# Substitutions in a nanobody designed against an N-acetyltransferase domain-containing protein

Our target is an N-acetyltransferase domain-containing protein.

Target sequence: MNIRQVDEAIRLIPYYRNDAVSLAWYQDIEICRQVDNQEEPYDLDQLHRMYDYLCAHGQCYYIEYQGSLVGDVSLCEDGEVAIVIGKNYQNQGIGRRCIQAMIQLATEQALPAVKARIYRFNHRSRHLFESLGFIKIAEEWYQLDLPS

Starting nanobody, numbered sequentially rather than by an antibody scheme: EVQLVESGGGVVQPGRSLRLSCAASGFPIKHYAMHWVRQAPGKGLEWIGNINRYLYEKYNPSLKSLVTISRDDSTNTLYLQMNSLRAEDTAIYYCARSEGGGGSSTSDFGDLDSWGKGTLVTVSS

The predicted pose of the binder on its target:
């Protein structure tokens, strides 16, 4: 997997073990609730299991914004996309630009669609994904069909 | 339609092992946290454990050494391996799905949105 340049400020760096940085994002309970509907922070075993799974079933990247790692984004081979952005970097358009990059990656992979699980309480993510053309296809599931 | 169908129950002698299956349909099992719960005669529901979408397993501490949960995404099937069975393991065993990544505890079953009918395991000599 190669680094993906998104724009002048954002690069997507292929996942590598960096627990000091990545575990910190998953100590925020609101992030854990939004990404996994979990009311507890991740421990290291849970974090490693997640990243191992994402790397085995697709592409997983750190989001580098202006030289700092600020979150992660992934695209699974079945078209599921997921994103986590650290609290201090939210609401700056970073998420939108990273999801657009995953839509492009999915197109390069000839996937028929991109989909995301968005829990019903996660209004910010719902608005973001809807603004990119994703449509609700089931309870907590949003999909963007891709040209074939 | 979401369906969960447990199988593999029956009468088994103490000390033996047993593997239960839960065939899921109407949804891809890999997208959800999947749980095993049991109910012994005359008792309430007891949470056994779960496996989340990333294959991370959590167990009821009192059962951790006796059970293993696994998942086969290609057959959309959940499994419960039980070892060293005892008479007190006699129960109806249910598989269930939760919305989230495994927020259920031993006493909070409100997040389980779909349940199977159960399969009876009787441990008897």
């Amino acid at each position: 997997m190669n680094i993906r340049q998104v724009d002048e400020a954002i690069r997507l760096i292929p996942y590598y073990r960096n627990d000091a940085v990545s575990l910190a994002w998953y100590q925020d309970i609101e992030i854990c609730r939004q990404v996994d509907n979990q009311e507890e922070p991740y421990d290291l075993d849970q974090l490693h299991r997640m990243y191992d799974y994402l790397c085995a079933h697709g592409q997983c990247y750190y989001i580098e914004y202006q030289g700092s790692l600020v979150g992660d984004v992934s695209l699974c081979e079945d078209g599921e996309v997921a994103i986590v952005i650290g609290k201090n970097y939210q609401n700056q358009g970073i998420g939108r630009r990273c999801i657009q990059a995953m839509i492009q990656l999915a197109t390069e992979q000839a996937l028929p669609a991109v989909k995301a699980r968005i829990y019903r309480f996660n209004h910010r993510s719902r608005h973001l994904f809807e603004s990119l053309g994703f449509i609700k296809i089931a309870e907590e599931w949003y999909q963007l069909d891709l040209p074939s | 339609e979401v369906q969960l169908v447990e199988s593999g129950g029956g009468v088994v002698q103490p000390g033996r092992s047993l593997r239960l299956s839960c065939a899921a349909s109407g949804f891809p099992i890999k997208h959800y946290a999947m749980h095993w719960v049991r109910q012994a005669p005359g008792k309430g529901l007891e949470w056994i454990g779960n496996i989340n979408r990333y294959l991370y397993e959590k167990y009821n501490p009192s059962l951790k050494s006796l059970v293993t949960i696994s998942r086969d995404d290609s057959t959309n099937t959940l499994y419960l391996q039980m070892n060293s069975l005892r008479a007190e393991d006699t129960a109806i065993y249910y598989c269930a799905r939760s919305e989230g990544g495994g927020g259920s505890s031993t006493s909070d079953f409100g997040d389980l949105d779909s349940w199977g009918k159960g399969t009876l395991v009787t441990v008897s000599s």

All the structures and binding outcomes we discuss are computed, not measured.

## 1. Y54->F

We begin in the binder's CDR2, where Y54 rests against the target's helical residues M50, Y53 and L54. Phenylalanine removes just the hydroxyl.

The binder with Y54->F is predicted to roughly match the running best, our starting design, so we keep tyrosine. The new ring touches the same residues, suggesting that the hydroxyl adds little on this hydrophobic patch.

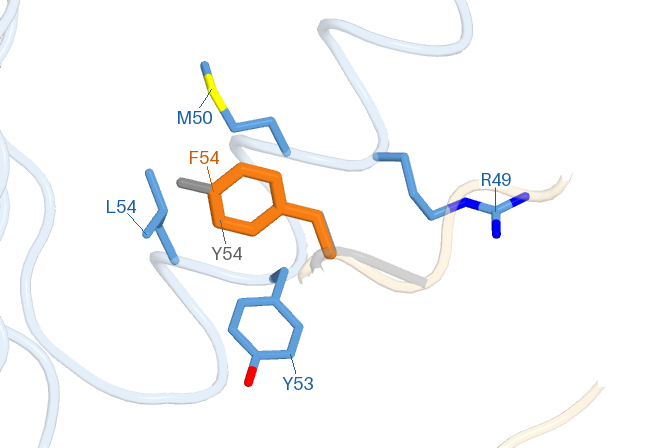
Y54->F, with the old side chain gray, the new one orange, and target R49, M50, Y53 and L54 blue. These views use one predicted model apiece and draw its polar contacts as dashes; a bond that most other predictions lack is treated as absent in the text.

## 2. Y56->T

Nearby, binder Y56 hydrogen-bonds to target D43 and lies against D45, Q46 and R49. What happens with the smaller threonine?

The Y56->T variant shows reduced predicted binding. Threonine touches only target Q46, probably because it is too short to span this surface.

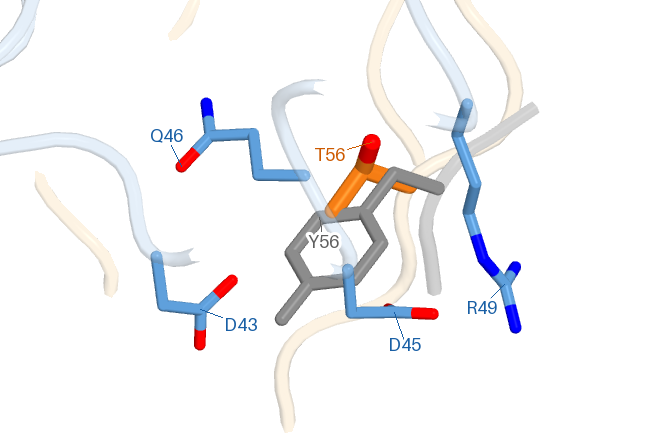
Y56->T beside target D43, D45, Q46 and R49.

## 3. H31->L + Y54->S

Now we take two substitutions together. In CDR1, binder H31 touches target W141 and hydrogen-bonds through its backbone to R117, while binder Y54 covers the hydrophobic patch.

This variant is predicted to bind far worse. No reliable binding pose emerges, so we have no contacts to interpret and cannot blame either substitution alone.

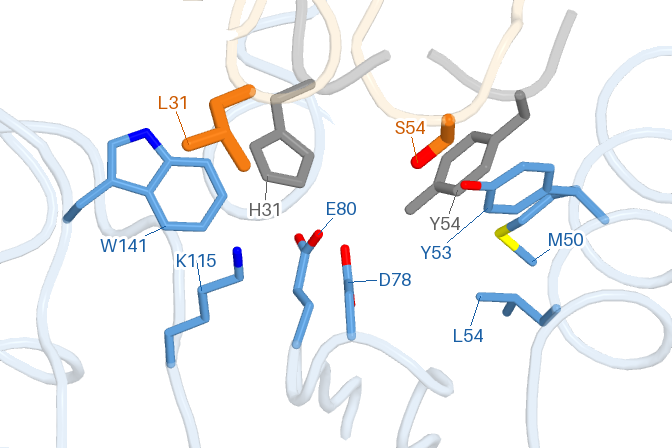
H31->L + Y54->S with target M50, Y53, L54, D78, E80, K115 and W141.

## 4. L55->R

Back in CDR2, binder L55 leans on target Y53, and its backbone hydrogen-bonds to R49. Arginine introduces a positive charge.

In this model, L55->R appears to leave the binder worse at binding. The backbone bond survives, but the contact with target Y53 disappears. Lost hydrophobic packing is a plausible cause.

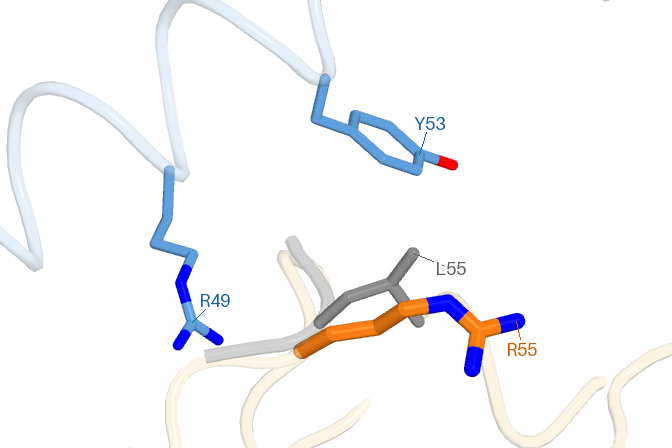
L55->R beside target R49 and Y53.

## 5. R53->Y + L55->I

Binder R53, also in CDR2, forms a salt bridge with target E80, though it sits near the positive R117. We pair tyrosine there with isoleucine in place of binder L55, which touches target R49 and Y53.

Evaluated computationally, the pair hurts binding. Tyrosine only grazes the target, isoleucine lacks the backbone bond to R49, and binder Y56 loses its bond to target D43. A new salt bridge from binder E57 to target R49 apparently cannot compensate, though we cannot separate the substitutions' effects.

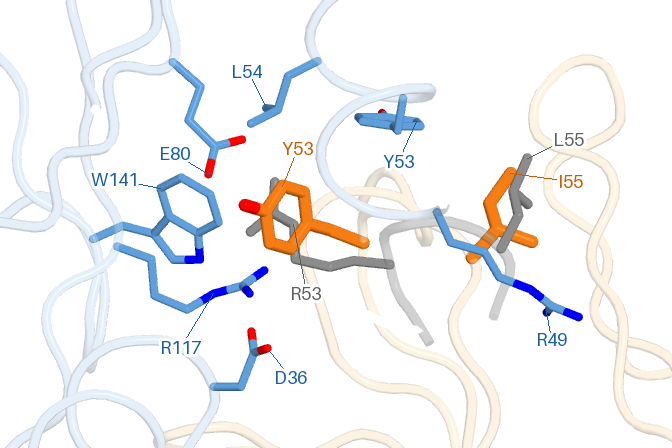
R53->Y + L55->I with target D36, R49, Y53, L54, E80, R117 and W141.

## 6. Y54->E

We return to binder Y54, this time placing a negative charge where its ring meets target M50, Y53 and L54.

The binder with Y54->E is predicted to be about level with the running best, which stays unchanged. The pose shifts: glutamate lies against target R49, M50 and Y53, and neighbouring CDR2 residues gain contacts while binder K30 and H31 lose theirs. These changes may cancel out, so a tie need not mean an identical interface.

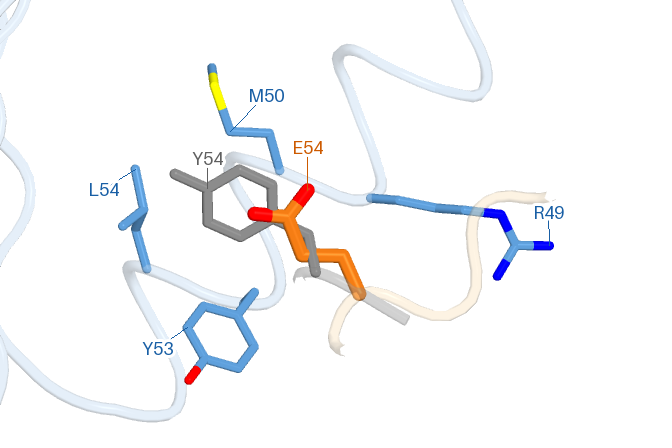
Y54->E beside target R49, M50, Y53 and L54.

## 7. S98->Q

Let's move to CDR3, where binder S98 only brushes target R117. Glutamine is also polar, but longer.

The S98->Q variant shows improved predicted binding and becomes the running best. Glutamine itself only skims target N37. Around it, however, binder E99, G101 and G102 gain backbone hydrogen bonds to target N37, Y119 and D36, respectively, while some contacts with R117 go. The benefit probably comes from a better-seated loop.

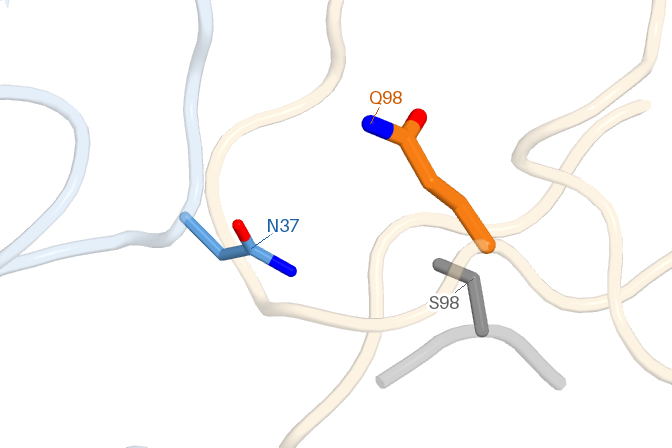
S98->Q beside target N37.

## 8. E99->Q + G100->Y

Binder E99 now bonds through its backbone to target N37, but sits near the similarly negative E140. Binder G100 lightly touches target D36, N37, R117 and Y119. We neutralize the first and give the second a ring.

This variant is expected to bind far worse. Tyrosine reaches target E140, but glutamine makes little contact, and backbone bonds to target D36, N37 and E40 are lost. Replacing glycine may distort the loop, although neither substitution is tested alone.

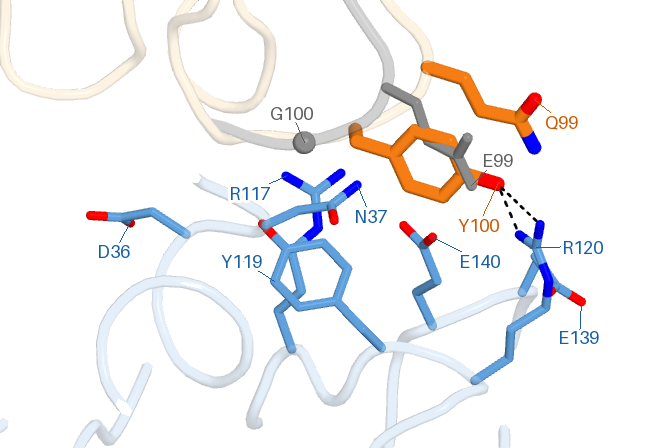
E99->Q + G100->Y with target D36, N37, R117, Y119, R120, E139 and E140.

## 9. R53->M + G101->Y

Here methionine removes the charge that binder R53 pairs with target E80. Tyrosine replaces binder G101, whose backbone bonds to target D36 and Y119.

In this model, the pair appears to leave the binder far worse at binding. Its placement on the target is uncertain, so contacts cannot tell us why. Lost charge and added bulk are both candidates.

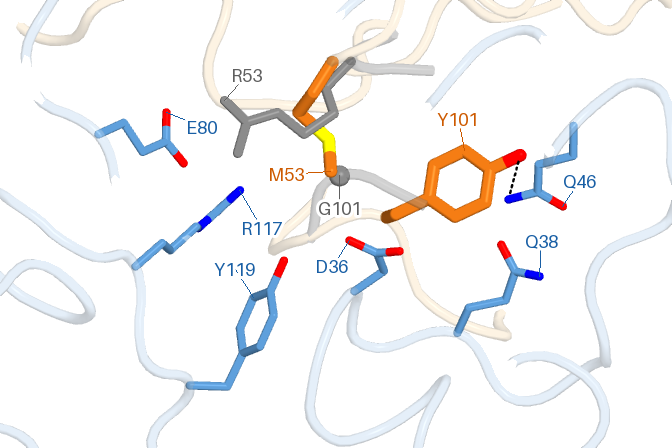
R53->M + G101->Y with target D36, Q38, Q46, E80, R117 and Y119.

## 10. H31->Y + E99->Y

Next come two tyrosines. One replaces binder H31, which contacts target R117 and W141. The other replaces binder E99, bonded to target N37 and close to E140.

Evaluated computationally, the pair helps binding and joins S98->Q in the running best. Binder Y31 keeps histidine's contacts and adds hydrogen bonds to target D78 and K115. Binder Y99 keeps its backbone bond, settles against target Y119, R120, F121 and E140, and hydrogen-bonds to R120. Extra packing, new bonds and relief of charge repulsion could all contribute; we cannot divide the credit.

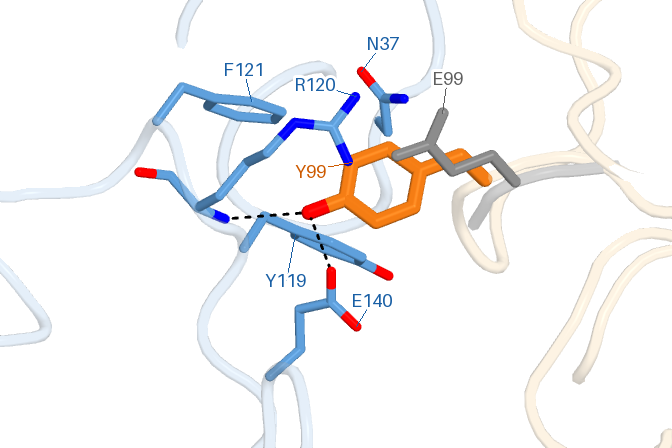
E99->Y with target N37, Y119, R120, F121 and E140.

## 11. Y56->K

Binder Y56 touches the acidic target residues D43 and D45, along with Q46 and R49. How does a positive lysine fare there?

The binder with Y56->K is predicted to fall far short of the running best. Lysine does form salt bridges with both aspartates, but loses target Q46. As with threonine, the result suggests that tyrosine's broad, hydrogen-bonding side chain is hard to replace, even with a complementary charge.

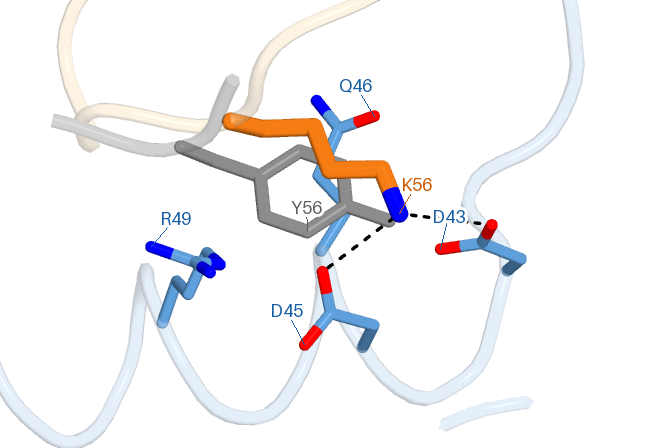
Y56->K beside target D43, D45, Q46 and R49.

## 12. D111->W

In CDR3, binder D111 sits near another negative residue, target E39. Tryptophan trades the binder's charge for a large ring.

The D111->W variant shows greatly reduced predicted binding. Tryptophan lies against target E39, and some contacts appear elsewhere. But binder K58 loses its salt bridge to target E40, and binder Q98 and Y99 lose their bonds to target N37. That disruption seems to outweigh any relief of repulsion.

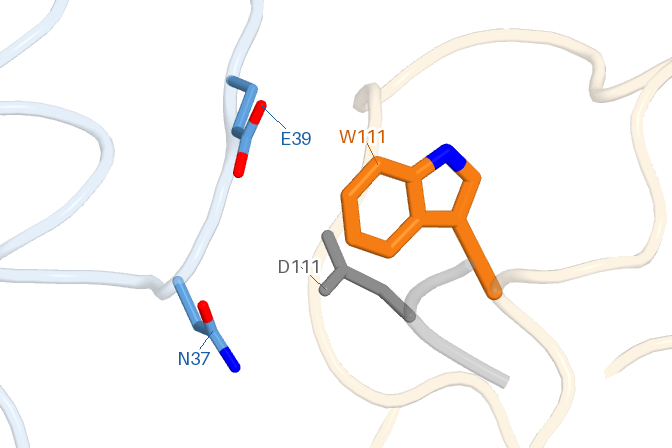
D111->W beside target N37 and E39.

## 13. Y31->R + G101->K

Now we add two positive charges. Binder Y31 contacts target D78, K115, R117 and W141, while binder G101 bonds to target D36 and Y119.

This variant is predicted to bind far worse. Arginine pairs with target D78, but sits near the positive K115 and loses the backbone bond to R117. Lysine exchanges glycine's bonds for a backbone bond to target N37, and binder Y99 loses contacts too. Either substitution, or both, could be responsible.

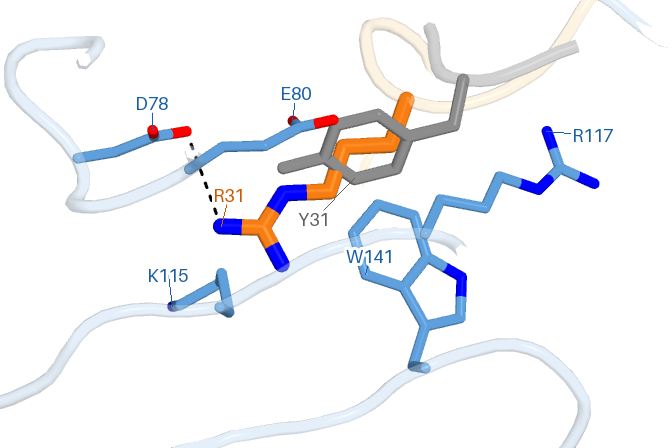
Y31->R with target D78, E80, K115, R117 and W141.

## 14. L55->T + G102->S

Both of these residues bond through their backbones: binder L55 to target R49, and binder G102, in CDR3, to target D36. Each receives a small, hydroxyl-bearing side chain.

In this model, the pair appears to leave the binder much worse at binding. Yet both bonds persist, and serine adds contact with target D36 and Q38. Binder Q98 does lose its bond to target N37, but the contacts do not readily explain so large a drop.

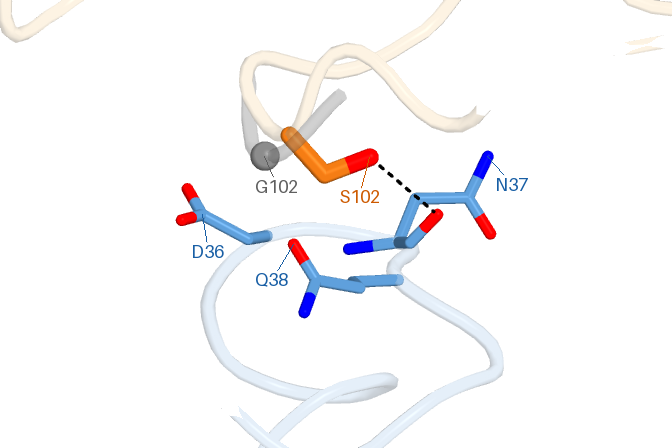
G102->S beside target D36, N37 and Q38.

## 15. Y54->M + K58->L

In CDR2, binder Y54 covers target M50, Y53 and L54, and binder K58 forms a salt bridge with target E40. Both replacements are nonpolar.

Evaluated computationally, the pair hurts binding severely. Methionine keeps the hydrophobic contacts, but leucine finds no lasting partner, and binder S104 loses its bond to target E39. Since position 54 tolerates phenylalanine and glutamate, we may suspect the missing salt bridge, though this variant does not isolate it.

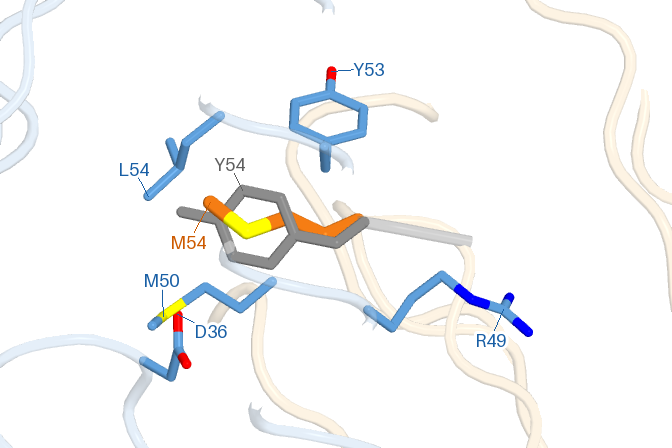
Y54->M with target D36, R49, M50, Y53 and L54.

## What this target wants from a binder

Our overall best carries H31->Y + S98->Q + E99->Y and is predicted to bind far better than the start, with a confidently modelled interface.

Final sequence: EVQLVESGGGVVQPGRSLRLSCAASGFPIKYYAMHWVRQAPGKGLEWIGNINRYLYEKYNPSLKSLVTISRDDSTNTLYLQMNSLRAEDTAIYYCARQYGGGGSSTSDFGDLDSWGKGTLVTVSS

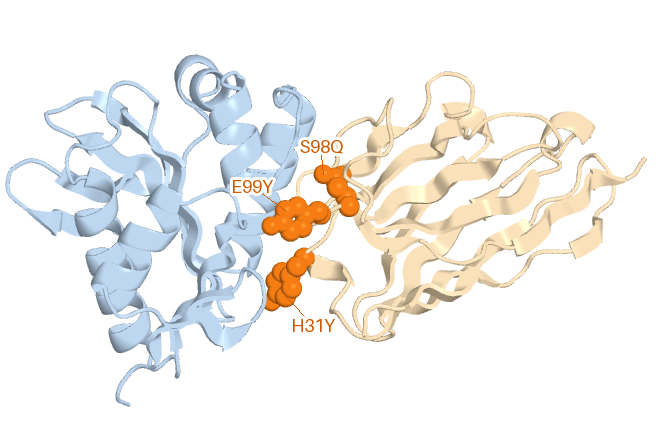
The final complex, with the target pale blue, the binder pale orange, and the side chains of H31->Y + S98->Q + E99->Y as orange spheres.

The predictions favor tyrosines that both pack and hydrogen-bond: binder Y56 around target D43 and Q46 and, as a pair, binder Y31 by target D78, K115 and W141 and binder Y99 by target Y119, R120 and F121. They also favor glutamine at binder position 98, with glycines at 100 to 102 keeping CDR3 close to target D36 and N37.

In CDR2, the favored design keeps L55, along with the positive R53 and K58 opposite target E80 and E40. Our evidence for those charges, as for the glycines, comes only from paired substitutions. Binder position 54 covers a hydrophobic patch but allows some variation.

The predictions argue against threonine or lysine at binder position 56, arginine at 55 and tryptophan at 111. A new salt bridge or a removed repulsion is not enough here when the surrounding packing and hydrogen bonds are lost.